Student: The target is a DUF177 domain-containing protein from unclassified Elusimicrobiota. Its site spans helices and loops, mixing hydrophobic and charged side chains.

The target sequence is MKVSLEELKNRQLIESSYEDSSLAENLNFKLKKPINIRFSLALSSDLISFNLAAEGTAVFECDRCLEDFDYKLGIDESSTIPLSDFGESIDITEELRQNVSLDLPVKKICRENCLGLCPVCGKNKNSENCGCKNTAPSEEGRINSKFEKLKNIKF

The starting 67-residue minibinder is SEEEIVRMLEEIMDEAVEEGLDPDDDLRFIEALRVIAAAHGVSDSVFKELAKSFFDRARRARAERAQ

Co-folded model of the target and the binder:
Amino acid sequence: MKVSLEELKNRQLIESSYEDSSLAENLNFKLKKPINIRFSLALSSDLISFNLAAEGTAVFECDRCLEDFDYKLGIDESSTIPLSDFGESIDITEELRQNVSLDLPVKKICRENCLGLCPVCGKNKNSENCGCKNTAPSEEGRINSKFEKLKNIKF
Amino acid sequence: SEEEIVRMLEEIMDEAVEEGLDPDDDLRFIEALRVIAAAHGVSDSVFKELAKSFFDRARRARAERAQ
Repeated sequence: MKVSLEELKNRQLIESSYEDSSLAENLNFKLKKPINIRFSLALSSDLISFNLAAEGTAVFECDRCLEDFDYKLGIDESSTIPLSDFGESIDITEELRQNVSLDLPVKKICRENCLGLCPVCGKNKNSENCGCKNTAPSEEGRINSKFEKLKNIKF
Repeated sequence: SEEEIVRMLEEIMDEAVEEGLDPDDDLRFIEALRVIAAAHGVSDSVFKELAKSFFDRARRARAERAQ
């Protein structure tokens, strides 16, 4: 959704909502369904009061056990931006994408006490007790196959 | 120290603004820096402040080039 600066100057206030499914592009997660985005742009003198709100559900892959899990997304941001900071238009989805990128957790863990994968057999210890002993060789000598996706390594 | 790492991040961000990246590249750049900053002990709140400033400067630079 792009809002023309010419239109904003004429109307002084633009409030709207729209549905978006492109938000997750280049943000390395998936949305369970399209997200409803609500915004307001209010121009006073040469300053824009920008309010931006969205709620949705992301699907992440757990960094420890590789299981998919849901993460609630919630953005409710207010800012004041000089009109001169924009060219011909304001891209609402791009501004939201920037805010979402900063609110995502750095470590994506499905639960606080996630047990992760067995270092010997690679089974998810949260759901299975594989009975393996903790006799894994040196870290150099073995990589759990489920961790390959996370490390982007391959030797 | 955290203060030294923050200065390095600011310098790297300043260079990226000068290069004139597009919005998608800015997102990928900030996402990569966030991982690095966390690994070096920069608090997430400090990093968010730096990143917001970066996005604002990048937006302004793009608008100025379009004039």

How do they meet?

Tutor: All structures and binding effects here are predicted, not measured. Binder A51, K52 and F55 gather around target L102, while binder K48, R59 and R60 form salt bridges with target D103, E95 and D85, respectively. Binder R34 hydrogen-bonds to the target backbone. From here on, residues are the binder's unless marked as the target's.

Student: What is your estimate for D to Q at position 24, D to N at 44, F to L at 55 and R to I at 59?

Tutor: Much weaker predicted binding, with no reliable placement. Leucine offers target Q98 and L102 less surface than F55, and isoleucine cannot keep the salt bridge to target E95. Either could matter.

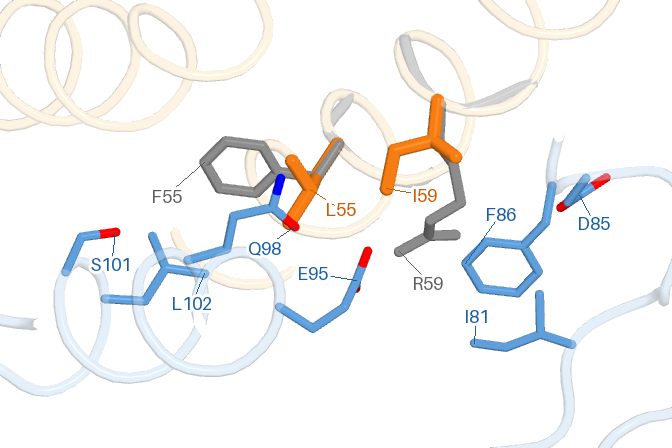
R to I at 59 and F to L at 55 are overlaid on the earlier pose near target E95 and L102, with old side chains gray, new ones orange and target residues blue. Each close-up shows one of several predicted models, with close polar atoms joined by dashes; the description keeps to bonds found in a majority of the models.

Student: Do F to Y at position 55, D to E at 56 and A to S at 63 make a stronger partner?

Tutor: No, a far weaker one is predicted. Y55 keeps target Q98 but loses target L102, and S63 leaves target F86. Hydroxyls may suit these hydrophobic contacts poorly.

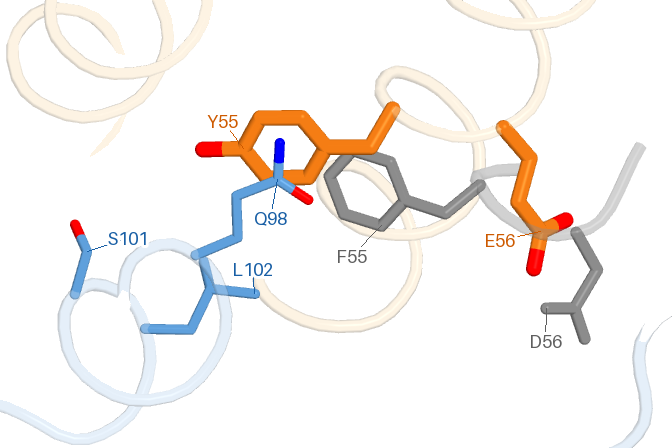
F to Y at 55 and D to E at 56 appear with target Q98 and L102.

Student: Does the mutant with R to Q at position 28 and A to V at 63 enhance binding?

Tutor: Yes, predicted binding improves, making this the running best. Q28 gives up a marginal contact, while the larger V63 reaches target D85 as well as F86. The binder shifts, bringing I36 against target L150 and H40 against target F155. Neither mutation can take sole credit.

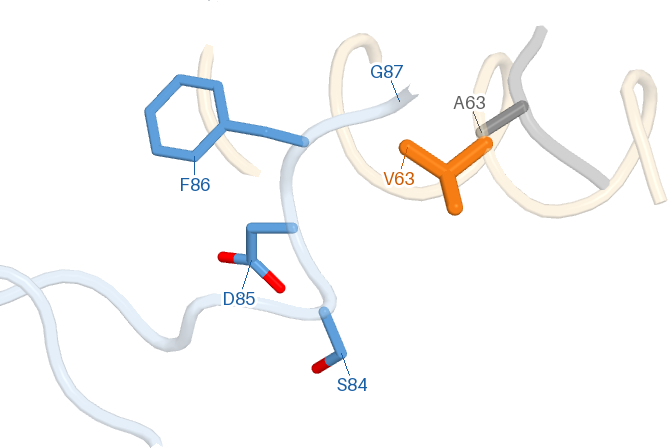
A to V at 63 appears near target D85 and F86, with the old binder overlaid on the new pose.

Student: How do I to L at position 30 and R to M at 59 affect binding?

Tutor: They weaken it greatly, by this estimate, leaving no dependable arrangement. I30 only grazes target S101, so losing the charge pairing of R59 with target E95 seems the likelier cause.

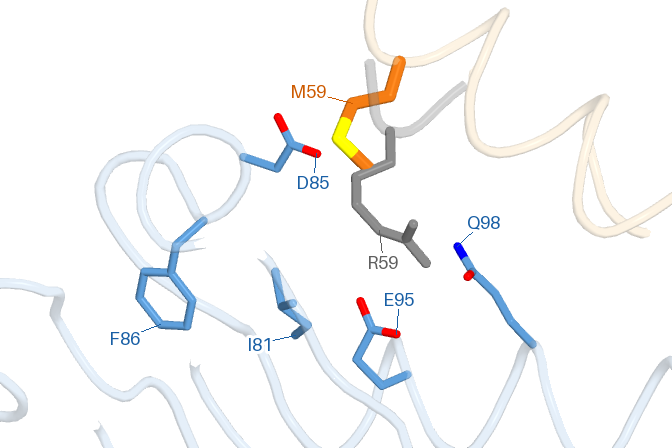
R to M at 59 appears with target D85, F86 and E95.

Student: Would D to R at position 26, L to Y at 27 and F to D at 55 beat the running best?

Tutor: No, the modelled partner is far weaker and its placement uncertain. Aspartate puts charge where F55 covers target L102, and tyrosine may crowd target L27 and R97.

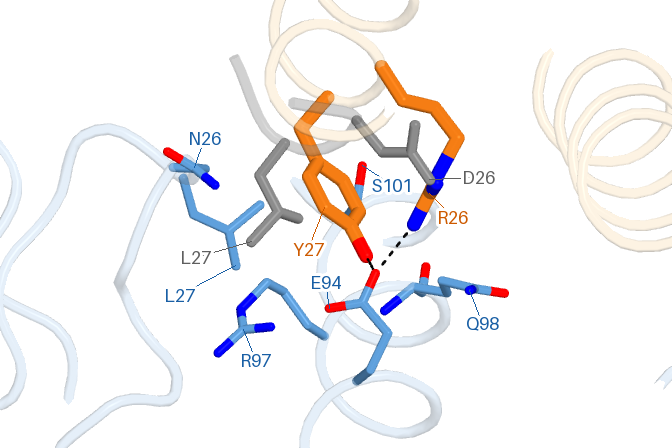
L to Y at 27 and D to R at 26 appear with target L27, R97 and Q98.

Student: Is binding enhanced by E to N at position 11, E to R at 15 and K to R at 48?

Tutor: No, predicted binding drops sharply, with no clear docking. Neither glutamate has a steady target contact. Arginine may fit poorly where K48 meets target L102 and D103, but the contacts don't settle the cause.

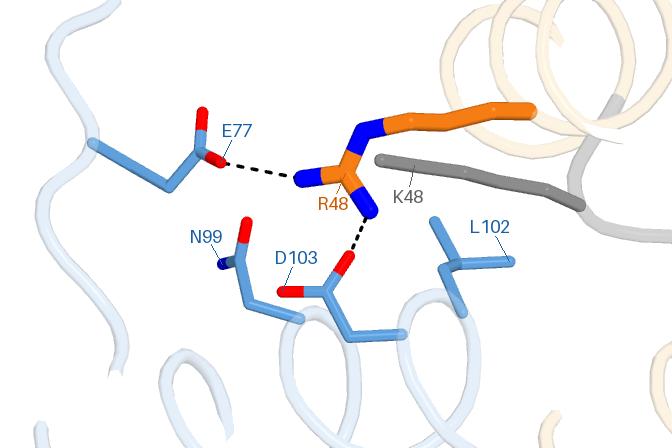
K to R at 48 appears with target L102 and D103.

Student: What do you expect from H to L at position 40 and K to T at 48?

Tutor: Much weaker computed binding, without a trustworthy pose. Short, neutral threonine cannot replace the salt bridge to target D103, and replacing H40 may disturb packing against target F155.

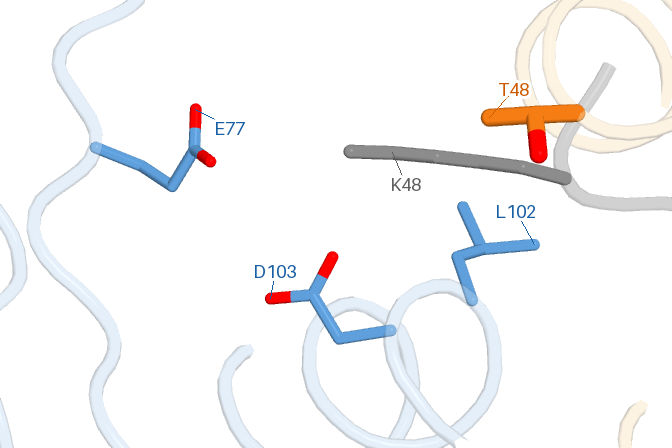
K to T at 48 appears with target E77, L102 and D103.

Student: Do M to Q at position 8, E to Q at 31, H to R at 40 and F to W at 55 give a stronger partner?

Tutor: No, a weaker one is predicted. Yet Q8, R40 and W55 retain their predecessors' packing, Q31 meets target L27 and S101, and R40 pairs with target E140. The contacts leave this decline unexplained.

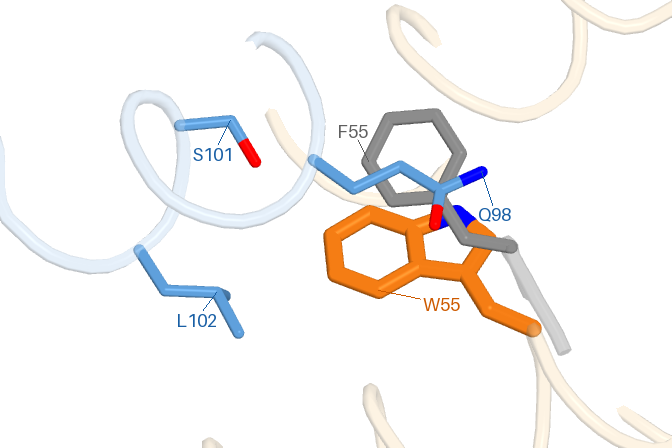
F to W at 55 appears with target Q98 and L102.

Student: Does binding improve with E to K at position 11, I to T at 30, D to E at 44 and A to M at 51?

Tutor: No, modelled binding falls. M51 still touches target L102, but E44 loses aspartate's contact with target P105 and hydrogen bond to the target V106 backbone, perhaps through its extra length.

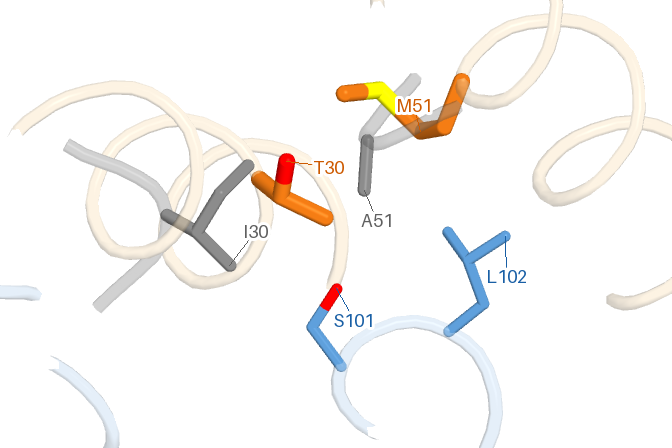
A to M at 51 and I to T at 30 appear with target S101 and L102.

Student: What is your estimate for I to P at position 12, E to K at 15, L to I at 50 and F to Y at 55?

Tutor: Far weaker predicted binding. Y55 again loses target L102, as does A51, and the bridge from R60 to target D85 breaks. P12 still meets target I153 but may distort the first helix.

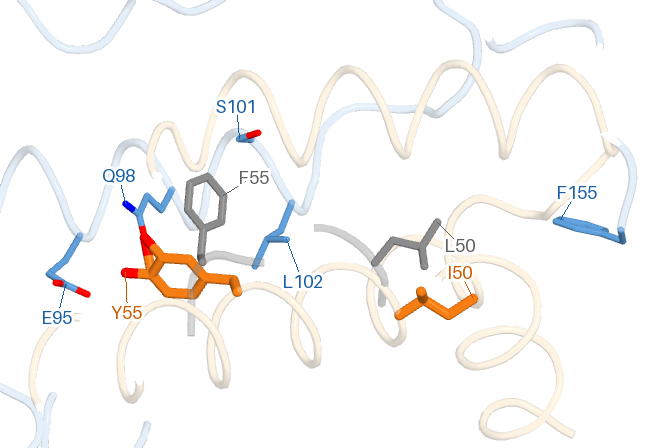
F to Y at 55 and L to I at 50 appear with target Q98, L102 and F155.

Student: Would A to S at position 37, F to E at 47, L to N at 50 and R to A at 60 make a stronger partner?

Tutor: No, a much weaker one is expected, with no settled placement. A37 and F47 rest against hydrophobic target V106, which probably disfavors polar replacements, and alanine cannot pair with target D85.

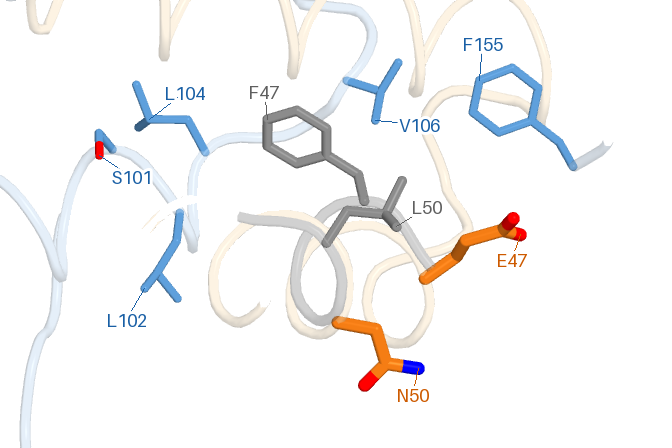
F to E at 47 and L to N at 50 are overlaid on the earlier pose near target V106 and F155.

Student: Do M to F at position 8 and F to R at 55 enhance binding?

Tutor: No, computed binding falls steeply and docking becomes uncertain. Arginine brings charge to the spot beside target L102, while a rigid ring at 8 may crowd target F155.

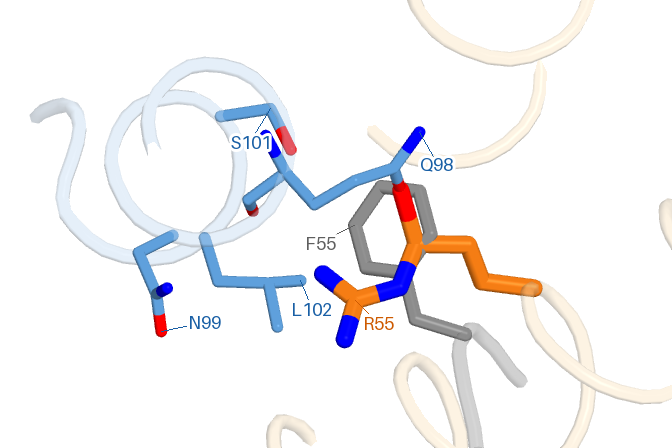
F to R at 55 appears with target Q98 and L102.

Student: How does binding respond to E to R at positions 11 and 15, E to A at 31 and L to A at 50?

Tutor: It weakens greatly, by this estimate. These positions have little direct contact, though R59 loses its packing against target D85. Altered charge or poorer internal packing might contribute, but the contacts explain little.

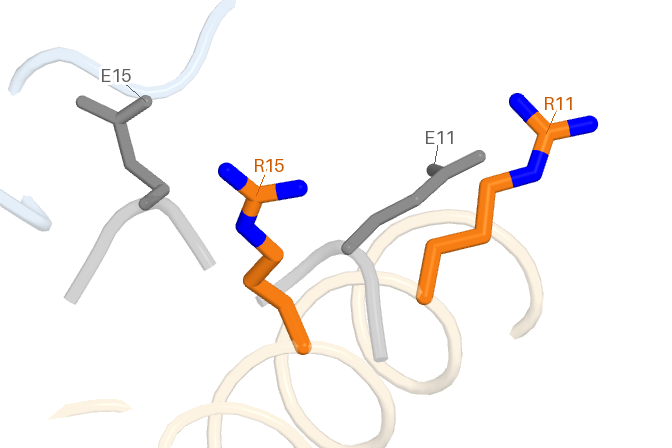
E to R at 11 and 15 appears with the old binder overlaid on the new pose and no target residue nearby.

Student: Could V to L at position 35, I to G at 36, F to I at 47 and R to P at 60 beat the running best?

Tutor: No, this mutant is predicted to bind far more weakly, with no reliable pose. Glycine removes the side chain meeting target L150 and F155, and proline removes the bridge to target D85. Both also tend to destabilize helices.

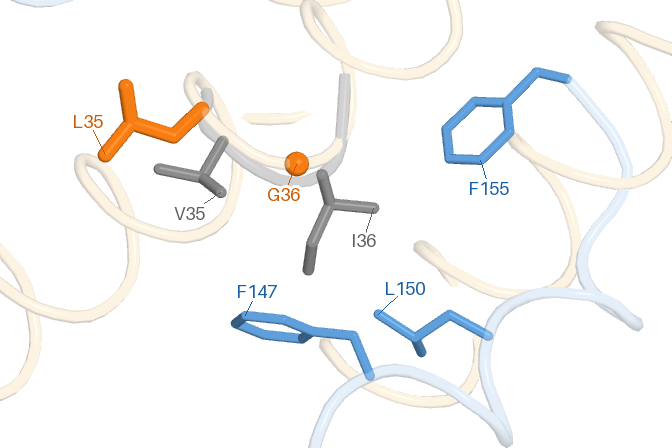
I to G at 36 and V to L at 35 are overlaid on the earlier pose near target F147, L150 and F155.

Student: Does A to V at both positions 39 and 51 enhance binding?

Tutor: No, it greatly reduces predicted binding. Position 39 stays out of steady contact. V51 keeps target L102, but F55 loses it, suggesting that branched valine disrupts their shared packing.

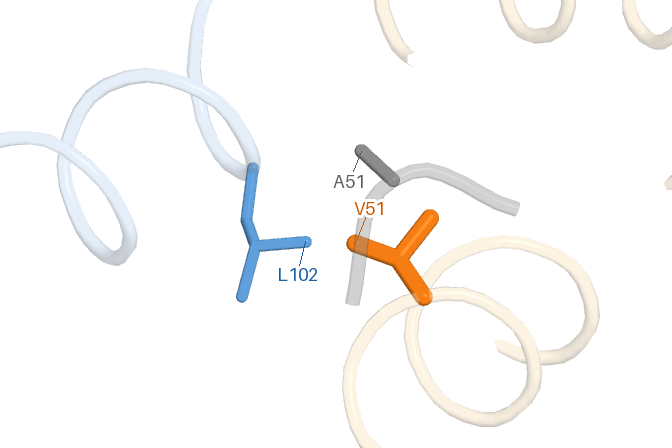
A to V at 51 appears with target L102.

Student: What do you expect from V to F at position 42 and S to W at 43?

Tutor: Much weaker modelled binding, with placement unresolved. V42 lies against target F155 and S43 skims target V106. Two bulky rings may not fit this binder loop.

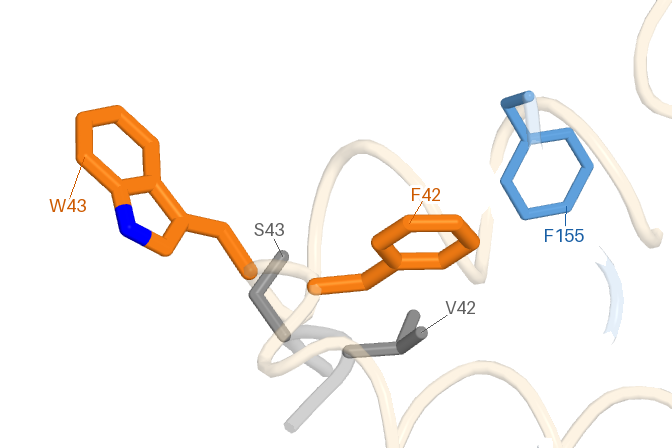
V to F at 42 and S to W at 43 appear with target F155.

Student: Do R to M at position 34, V to E at 35, H to E at 40 and D to R at 44 give a stronger partner?

Tutor: Yes, a stronger predicted partner, which becomes the running best. M34 gives up backbone hydrogen bonds but keeps target V106, while R44 now bonds to the backbone of target L102 and L104, possibly compensating. E35 meets target V106 and pairs with target K151, and E40 retains target F155.

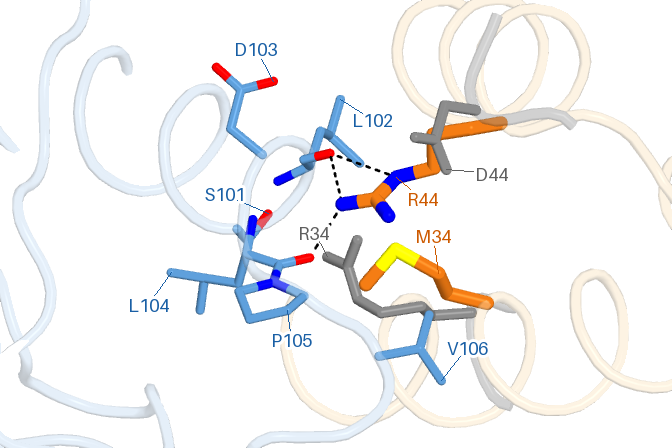
R to M at 34 and D to R at 44 appear near target L102, L104 and V106, with the old binder overlaid on the new pose.

Student: Is binding enhanced by E to R at position 19, L to F at 21 and F to L at 29?

Tutor: No, predicted binding drops sharply. Positions 21 and 29 both lose target F147, and 29 also loses target L150. R19 and L29 meet target F155 while I5 and M8 leave it, suggesting a poorer hydrophobic arrangement.

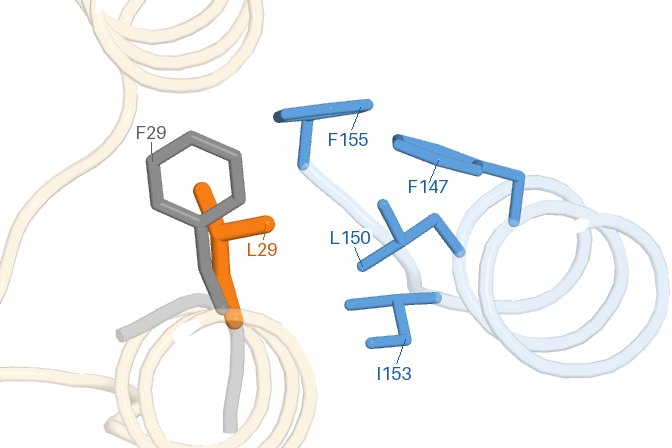
F to L at 29 appears with target F147, L150 and F155.

Student: What is your estimate for I to V at position 5, E to R at 31 and R to K at 44?

Tutor: Stronger predicted binding, so these are kept. Where E31 hardly reaches the target, R31 hydrogen-bonds to the backbone of target S101, L104 and P105, plausibly outweighing repulsion from target K108. K44 switches to the backbone of target D103, V5 retains target F155, and D24 gains a bridge to target R97.

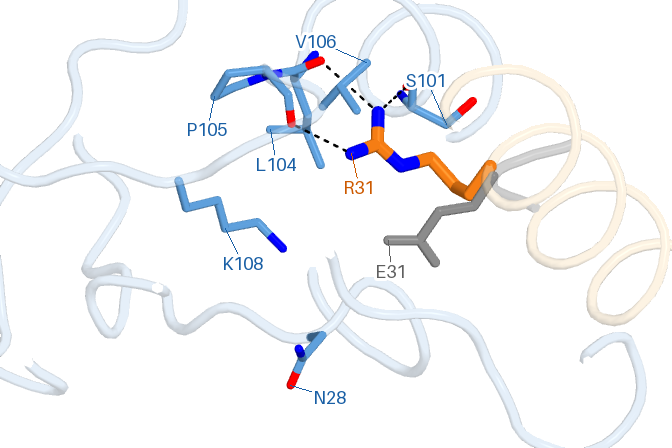
E to R at 31 appears with target S101, L104, P105 and K108.

Student: Which design is best overall?

Tutor: That mutant, with far better predicted binding than the start. It carries V5, Q28, R31, M34, E35, E40, K44 and V63.

Its sequence is SEEEVVRMLEEIMDEAVEEGLDPDDDLQFIRALMEIAAAEGVSKSVFKELAKSFFDRARRARVERAQ

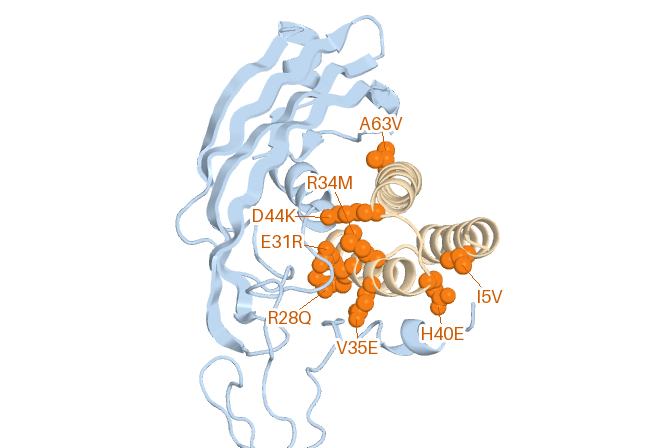
The final complex shows the target pale blue, the binder pale orange and side chains changed from the start as orange spheres.

Student: What does this target want from a binder?

Tutor: The predictions favor phenylalanine at 55 and small alanine at 51 against target L102, plus hydrophobic L21, F29 and I36 along target F147, L150 and F155, and V63 beside target F86. They favor positive K48, R59 and R60 opposite target D103, E95 and D85, and long hydrogen-bond donors at 31 and 44 facing the target backbone. Because the mutations come in groups, individual roles remain inferences. The patterns to avoid are polar replacements at 55, lost salt bridges at 48, 59 and 60, extra bulk at 42, 43 or 51, and glycine or proline substitutions within helices.